Researcher: The target is a DUF3630 family protein from Vibrionaceae.

Target sequence: MIFLNKSGSVLHGSALCDELKALLIEHEEYLGSSLIPDLSHINSRAENHTGIDVCDVTFLGGNEYQLDYQYQWSVYNGCADMDLEGEEDSCISFTLEMDGELVFDILEVEQRNTLEEF

Starting minibinder: NRQQQLEQKLKYYDYYYQKAEREARIYKKGLNYAKDNGVAKSKYMKRERKYIKSLIKIYRNKKIIRILLRLLQQ

Structure prediction before any mutation:
Amino acid sequence: MIFLNKSGSVLHGSALCDELKALLIEHEEYLGSSLIPDLSHINSRAENHTGIDVCDVTFLGGNEYQLDYQYQWSVYNGCADMDLEGEEDSCISFTLEMDGELVFDILEVEQRNTLEEF
Amino acid sequence: NRQQQLEQKLKYYDYYYQKAEREARIYKKGLNYAKDNGVAKSKYMKRERKYIKSLIKIYRNKKIIRILLRLLQQ
């Protein structure tokens, strides 16, 4: 869990984004465990060893913010010509609750139903 | 084997569909905020359209892979 340490009421807005970004940078290791997906969609042996890099925080209105981040993945095969690596850019929204908790919108979507809206 | 390769490709496209859909929703929220508050919105408009176009391409590829998998399982 990640909390913004505030006494009194929270005033949401773009002015808070720098403070939220600094807070999220302090928690990059925790965020790595939460925000880096199972990499098996890339390769069954793909791994992340470095966590995420926090890039930016943007205000979305209400109590909602956008986190922009990136992370790296690699595949070690024991043969140098078969090693693979890459980088992913991603974003996620979070809400800043009245008690100061940051709640991230981590999707749990069934794979079979994703395309009916198109 | 060939079935496993197709299943891996489908898993890859399923992930990137979910990612693009979430990201398009987030950028749409940012665009709406910018419109309502008179903030610069040009980057939000380009980003949302980019992700919608990505979703269409991913949907088409997933449909093809599902057809191929069905044929292999006959």
């Amino acid at each position: 869990m990640i909390f913004l340490n505030k006494s009194g009421s929270v005033l949401h807005g773009s002015a808070l984004c720098d403070e939220l970004k600094a807070l999220l940078i302090e928690h990059e290791e925790y965020l790595g465990s939460s925000l880096i997906p199972d990499l098996s969609h890339i390769n069954s042996r793909a791994e992340n060893h470095t966590g995420i890099d926090v890039c930016d925080v943007t205000f979305l209105g209400g109590n909602e913010y956008q986190l922009d981040y990136q992370y790296q993945w690699s595949v070690y095969n024991g043969c140098a010509d078969m090693d693979l690596e890459g980088e992913e850019d991603s974003c996620i929204s979070f809400t800043l609750e009245m008690d100061g908790e940051l709640v991230f919108d981590i999707l749990e979507v069934e794979q079979r139903n994703t395309l009916e809206e198109f | 084997n060939r079935q496993q390769q197709l299943e891996q490709k489908l898993k890859y496209y399923d992930y990137y569909y979910q990612k693009a859909e979430r990201e398009a929703r987030i950028y749409k929220k940012g665009l709406n905020y910018a419109k309502d508050n008179g903030v610069a919105k040009s980057k939000y408009m380009k980003r949302e359209r980019k992700y919608i176009k990505s979703l269409i391409k991913i949907y088409r590829n997933k449909k093809i892979i599902r057809i191929l998998l069905r044929l292999l399982q006959q």

All structures and binding effects here are computed estimates, untested by experiment.

The first trial puts lysine in place of the binder's Tyr33, which rests against target Phe59, Leu60 and Gly61. Is predicted binding stronger or weaker?

Modeller: Much weaker, with no reliable pose. A charged chain probably cannot cover that nonpolar patch as the ring does.

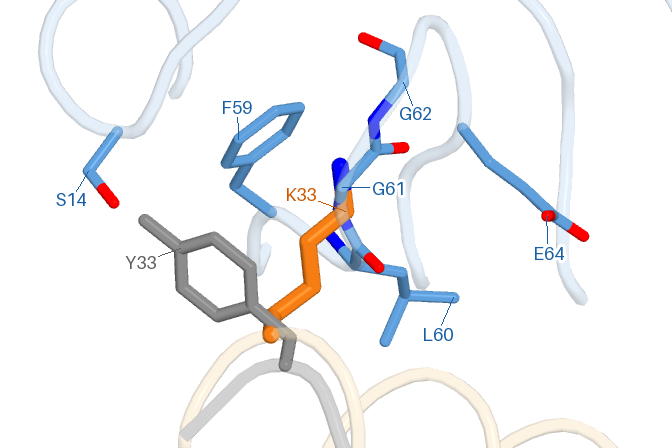
Lysine in place of Tyr33 near Phe59, Leu60 and Gly61, with the old side chain gray, the new orange and target residues blue. Dashes in these pictures mark polar contacts in a single prediction; the text goes by what most predictions agree on, which may be fewer bonds.

Researcher: Next is valine in place of Ile65, in the binder's second helix, without steady target contact. Is it worth synthesizing for tighter binding?

Modeller: Likely yes: predicted binding improves, and this becomes the parent sequence. Valine makes no steady contact either, leaving the gain unexplained.

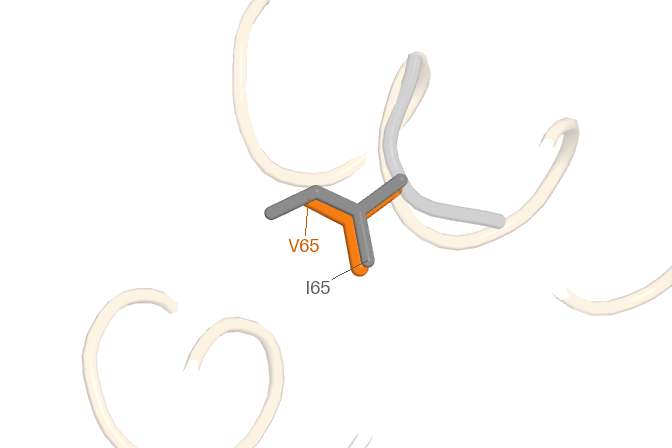
Valine in place of Ile65, with no target residue close enough to draw.

Researcher: Does recognition improve with glutamate in place of Gln8 and lysine in place of Glu23? Gln8 hydrogen-bonds to the backbone of target Ser40 and His41. Glu23 touches target Ser90 and Cys91, bonding to Cys91's backbone.

Modeller: No, predicted recognition worsens sharply, and placement becomes uncertain. Either mutation could disrupt backbone hydrogen bonding, so neither takes the blame alone.

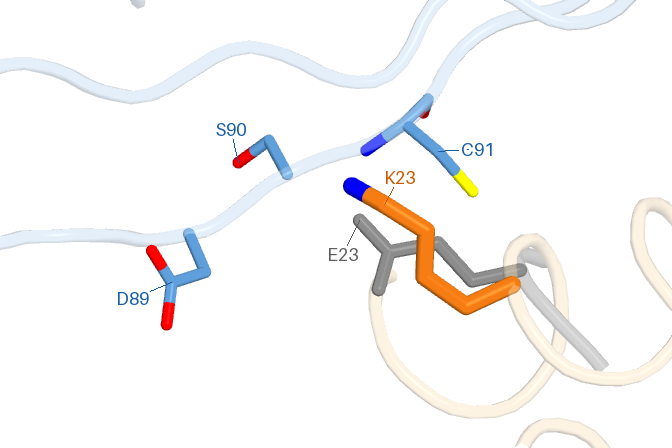
Lysine in place of Glu23 near target Asp89, Ser90 and Cys91.

Researcher: Does asparagine in place of Tyr33 improve complementarity with the target's Phe59 patch?

Modeller: No, predicted binding falls steeply, with no dependable pose. Asparagine is neutral, suggesting that lost nonpolar bulk matters even without added charge.

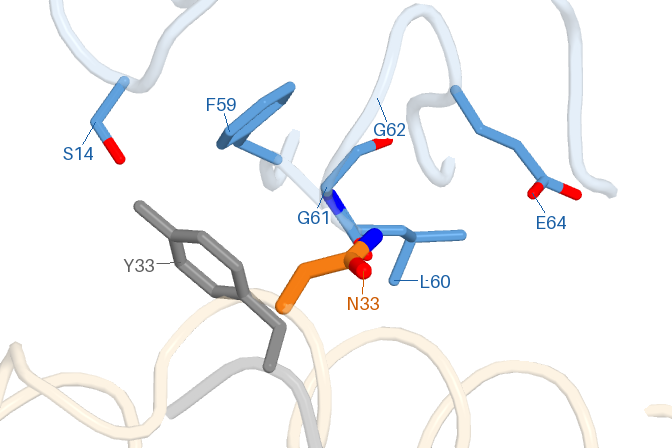
Asparagine in place of Tyr33 near target Phe59, Leu60 and Gly61.

Researcher: Is leucine in place of Glu23, the partner of target Ser90 and Cys91, bad news?

Modeller: Yes, modelled binding suffers badly and no convincing pose emerges. Leucine's side chain cannot hydrogen-bond to Cys91's backbone, which may explain it.

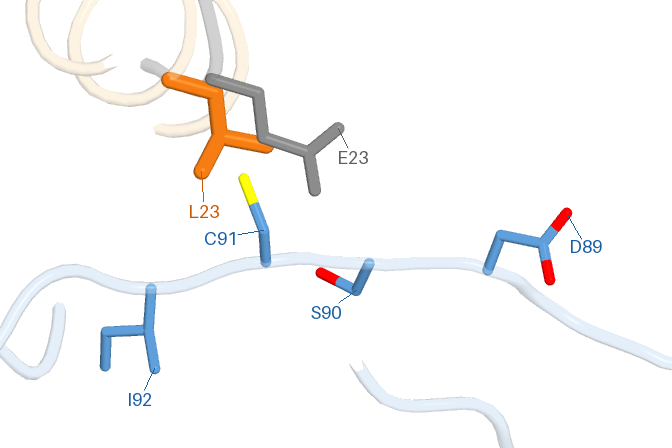
Leucine in place of Glu23 near target Ser90, Cys91 and Ile92.

Researcher: What's the verdict on methionine in place of Tyr33, on the target's Phe59 patch, with threonine in place of Tyr51, which lacks steady contact?

Modeller: Neutral by prediction, so the parent sequence stays. Methionine still touches Phe59 and Leu60, while Thr51 makes no steady contact. The pose shifts and Glu23 loses its backbone bond, so that bond is not always essential. A flexible nonpolar chain may partly replace the ring.

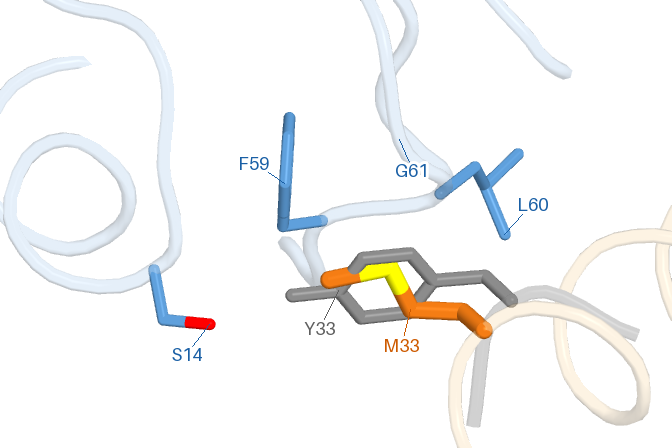
Methionine in place of Tyr33 near target Phe59, Leu60 and Gly61.

Researcher: Now take arginine in place of both Lys29, which salt-bridges target Glu64, and Tyr33, on that same patch. Stronger or weaker?

Modeller: Far weaker in the prediction, without a trustworthy pose. Arg29 keeps its positive charge, so I suspect Arg33, though the mutations are not separated.

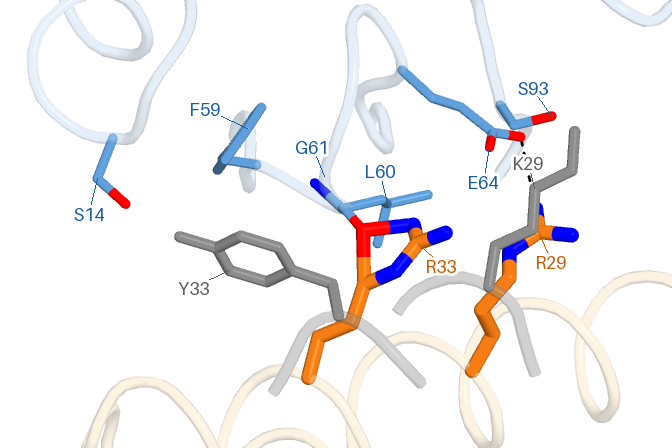
Arginine in place of Lys29 and Tyr33 near target Phe59, Leu60 and Glu64.

Researcher: Is tyrosine in place of Arg47 worth making? That second-helix arginine salt-bridges target Asp68.

Modeller: Yes, the predicted gain is large, and it joins Val65 in the parent sequence. Tyr47 hydrogen-bonds to target Asp56, Thr58 and Asp68. Binder Leu69 gains contact with target Phe118, while binder Lys43 and Tyr44 lose contacts. A rigid ring with a hydroxyl may suit this polar strand surface better than flexible arginine.

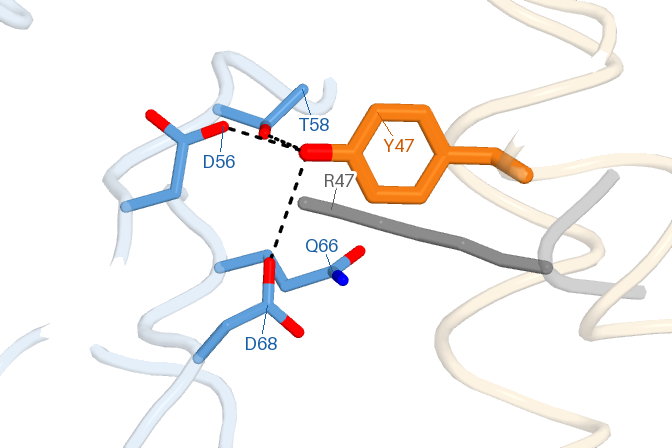
Tyrosine in place of Arg47 near target Asp56, Thr58, Gln66 and Asp68.

Researcher: Is recognition better with glutamate in place of Lys11 and tryptophan in place of Tyr17? Lys11 touches target Ser40 and His41, hydrogen-bonding to Ser40, and Tyr17 hydrogen-bonds to target Glu117.

Modeller: No, predicted recognition worsens. Glu11 bonds to His41, Trp17 has no steady partner, and the pose shifts, costing Gln8 its Ser40 bond. A loosened hold on that loop may contribute, but either mutation could be responsible.

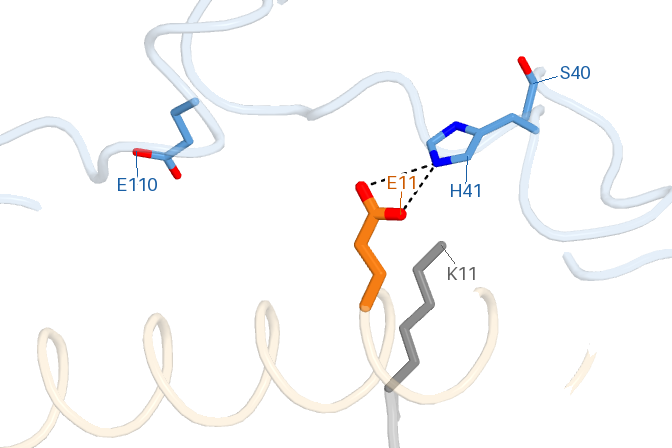
Glutamate in place of Lys11 near target Ser40, His41 and Glu110.

Researcher: Binder Ala34 has no steady target contact. Does tyrosine in its place improve the fit?

Modeller: No, computed binding is about unchanged. Tyr34 hydrogen-bonds to target Phe59's backbone, but binder Arg22 and Tyr27 lose contacts, perhaps offsetting that.

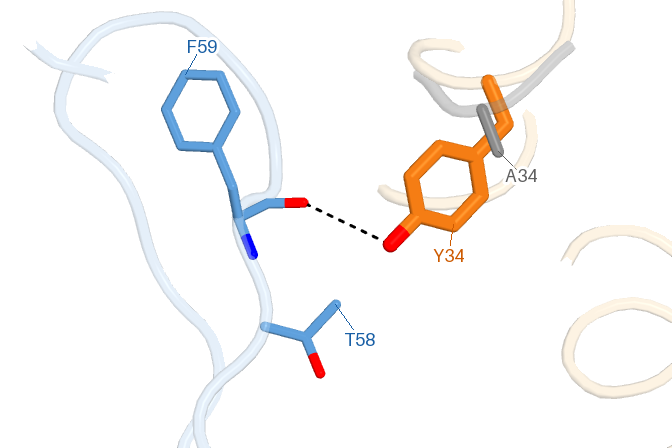
Tyrosine in place of Ala34 near target Thr58 and Phe59.

Researcher: Binder Glu21 salt-bridges target Arg112. Does lysine in its place hurt?

Modeller: No, the prediction is neutral. Lysine pairs with target Glu117 instead, so either charge apparently finds a partner. Glu21 stays.

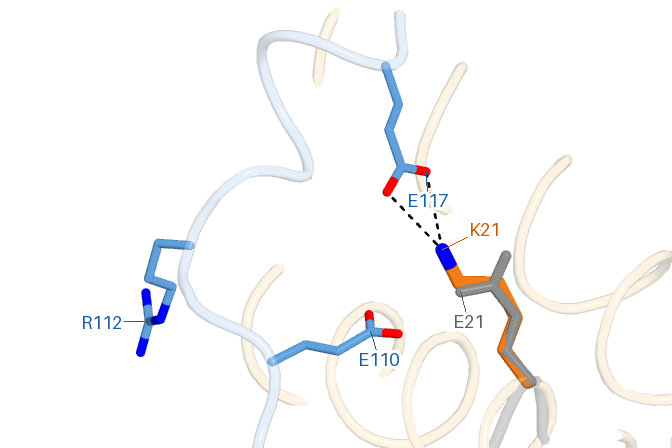
Lysine in place of Glu21 near target Glu110, Arg112 and Glu117.

Researcher: What about valine in place of Tyr12, which grazes target His41 and Ile42, with leucine in place of Tyr33, on the Phe59 patch?

Modeller: Strongly unfavourable for predicted binding. Val12 touches Ile42 and Leu33 touches Phe59 and Leu60, but the pose shifts and binder Gln8 and Lys11 lose their Ser40 bonds. Nonpolar character at 33 may be insufficient, although Val12 could also be responsible.

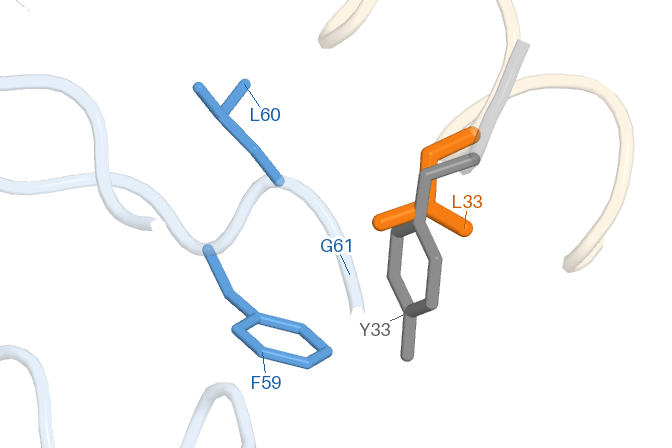
Leucine in place of Tyr33 near target Phe59, Leu60 and Gly61.

Researcher: Consider aspartate in place of Gln18, which touches target Arg112, and valine in place of Leu69, which touches target Phe118. Stronger or weaker?

Modeller: Neither; predicted binding is about equal, so neither is kept. Asp18 salt-bridges Arg112, and Val69 touches target Leu115 and Phe118. The added contacts do not explain the flat result.

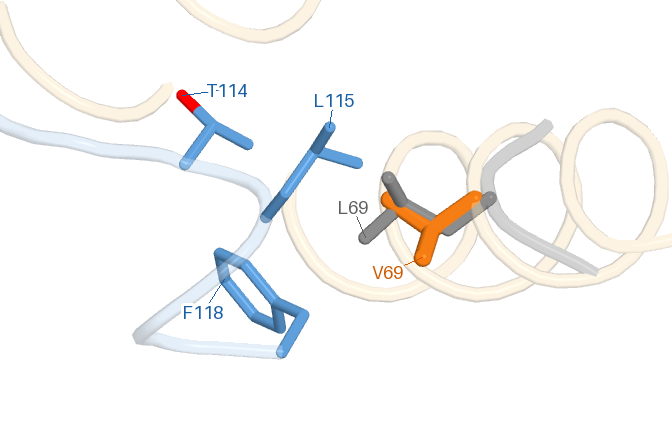
Valine in place of Leu69 near target Thr114, Leu115 and Phe118.

Researcher: Should I synthesize leucine in place of Arg66, which lies against target Phe118?

Modeller: Probably not; modelled binding looks unchanged. Leucine also meets Phe118, suggesting that the contact needs only a hydrocarbon stretch, which both provide.

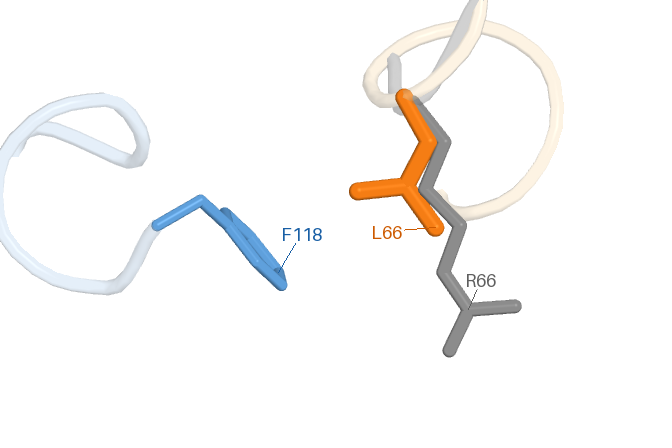
Leucine in place of Arg66 near target Phe118.

Researcher: Binder Tyr16 touches target His41 and hydrogen-bonds to target Glu88. Does asparagine in its place aid recognition?

Modeller: No, predicted recognition is about the same, and Tyr16 stays. Asn16 makes no steady contact, but binder Tyr12 settles against His41 and binder Asp14 pairs with target Arg112, possibly compensating.

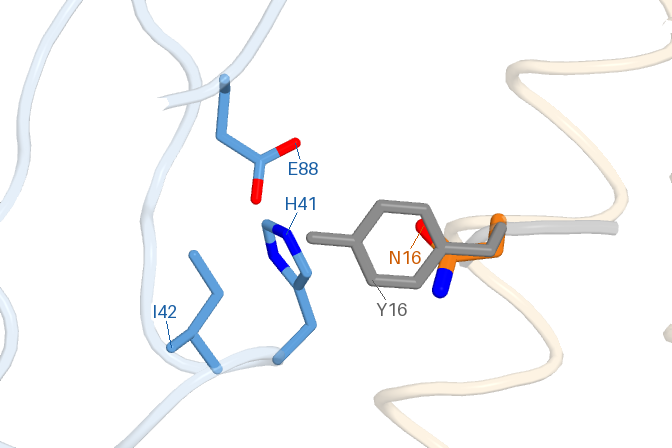
Asparagine in place of Tyr16 near target His41, Ile42 and Glu88.

Researcher: Does complementarity improve with asparagine in place of Asp14, which grazes target Thr114, and histidine in place of Arg22, which touches target Leu107?

Modeller: Yes, predicted binding improves, and both are kept. Asn14 hydrogen-bonds to target Glu110's backbone and touches Arg112. His22 keeps the Leu107 contact and bonds to target Asp105's backbone. These bonds may steady the target's loop, though neither mutation can be credited alone.

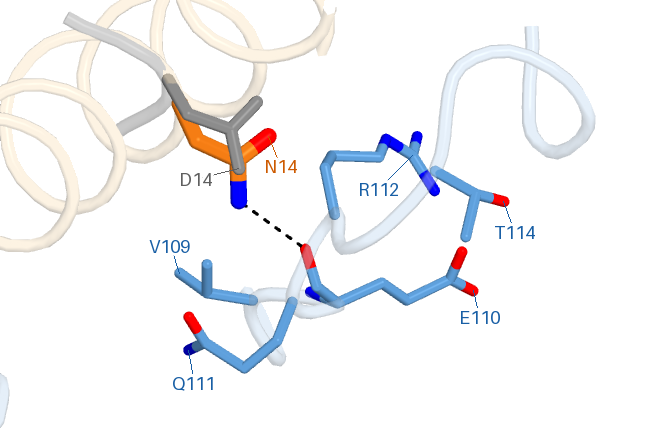
Asparagine in place of Asp14 near target Val109, Glu110 and Arg112.

Researcher: Which design is best overall?

Modeller: This last one, carrying Asn14, His22, Tyr47 and Val65. It has a confidently modelled interface and far better predicted binding than the start.

Final sequence: NRQQQLEQKLKYYNYYYQKAEHEARIYKKGLNYAKDNGVAKSKYMKYERKYIKSLIKIYRNKKIVRILLRLLQQ

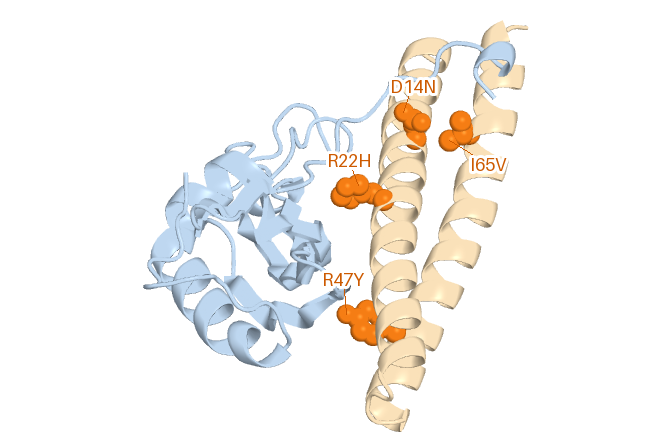
The final complex, with the target pale blue, the binder pale orange and mutated side chains as orange spheres.

Researcher: What does this target want from a binder?

Modeller: The predictions favor tyrosine at binder position 33 against target Phe59 to Gly61, glutamate at 23 against Cys91, and tyrosine at 47 near Thr58 and Gln66. They also favor valine at 65, which touches target Phe118 in the final model, and the hydrogen-bonding pair Asn14 and His22. Evidence for retaining Gln8 and Lys11 at the target's Ser40 loop comes only from paired mutations. Positions 16, 21, 34 and 66 tolerate the replacements tried. The predictions argue against charged or small polar residues at 33, leucine at 23, and assuming that an extra contact means tighter binding.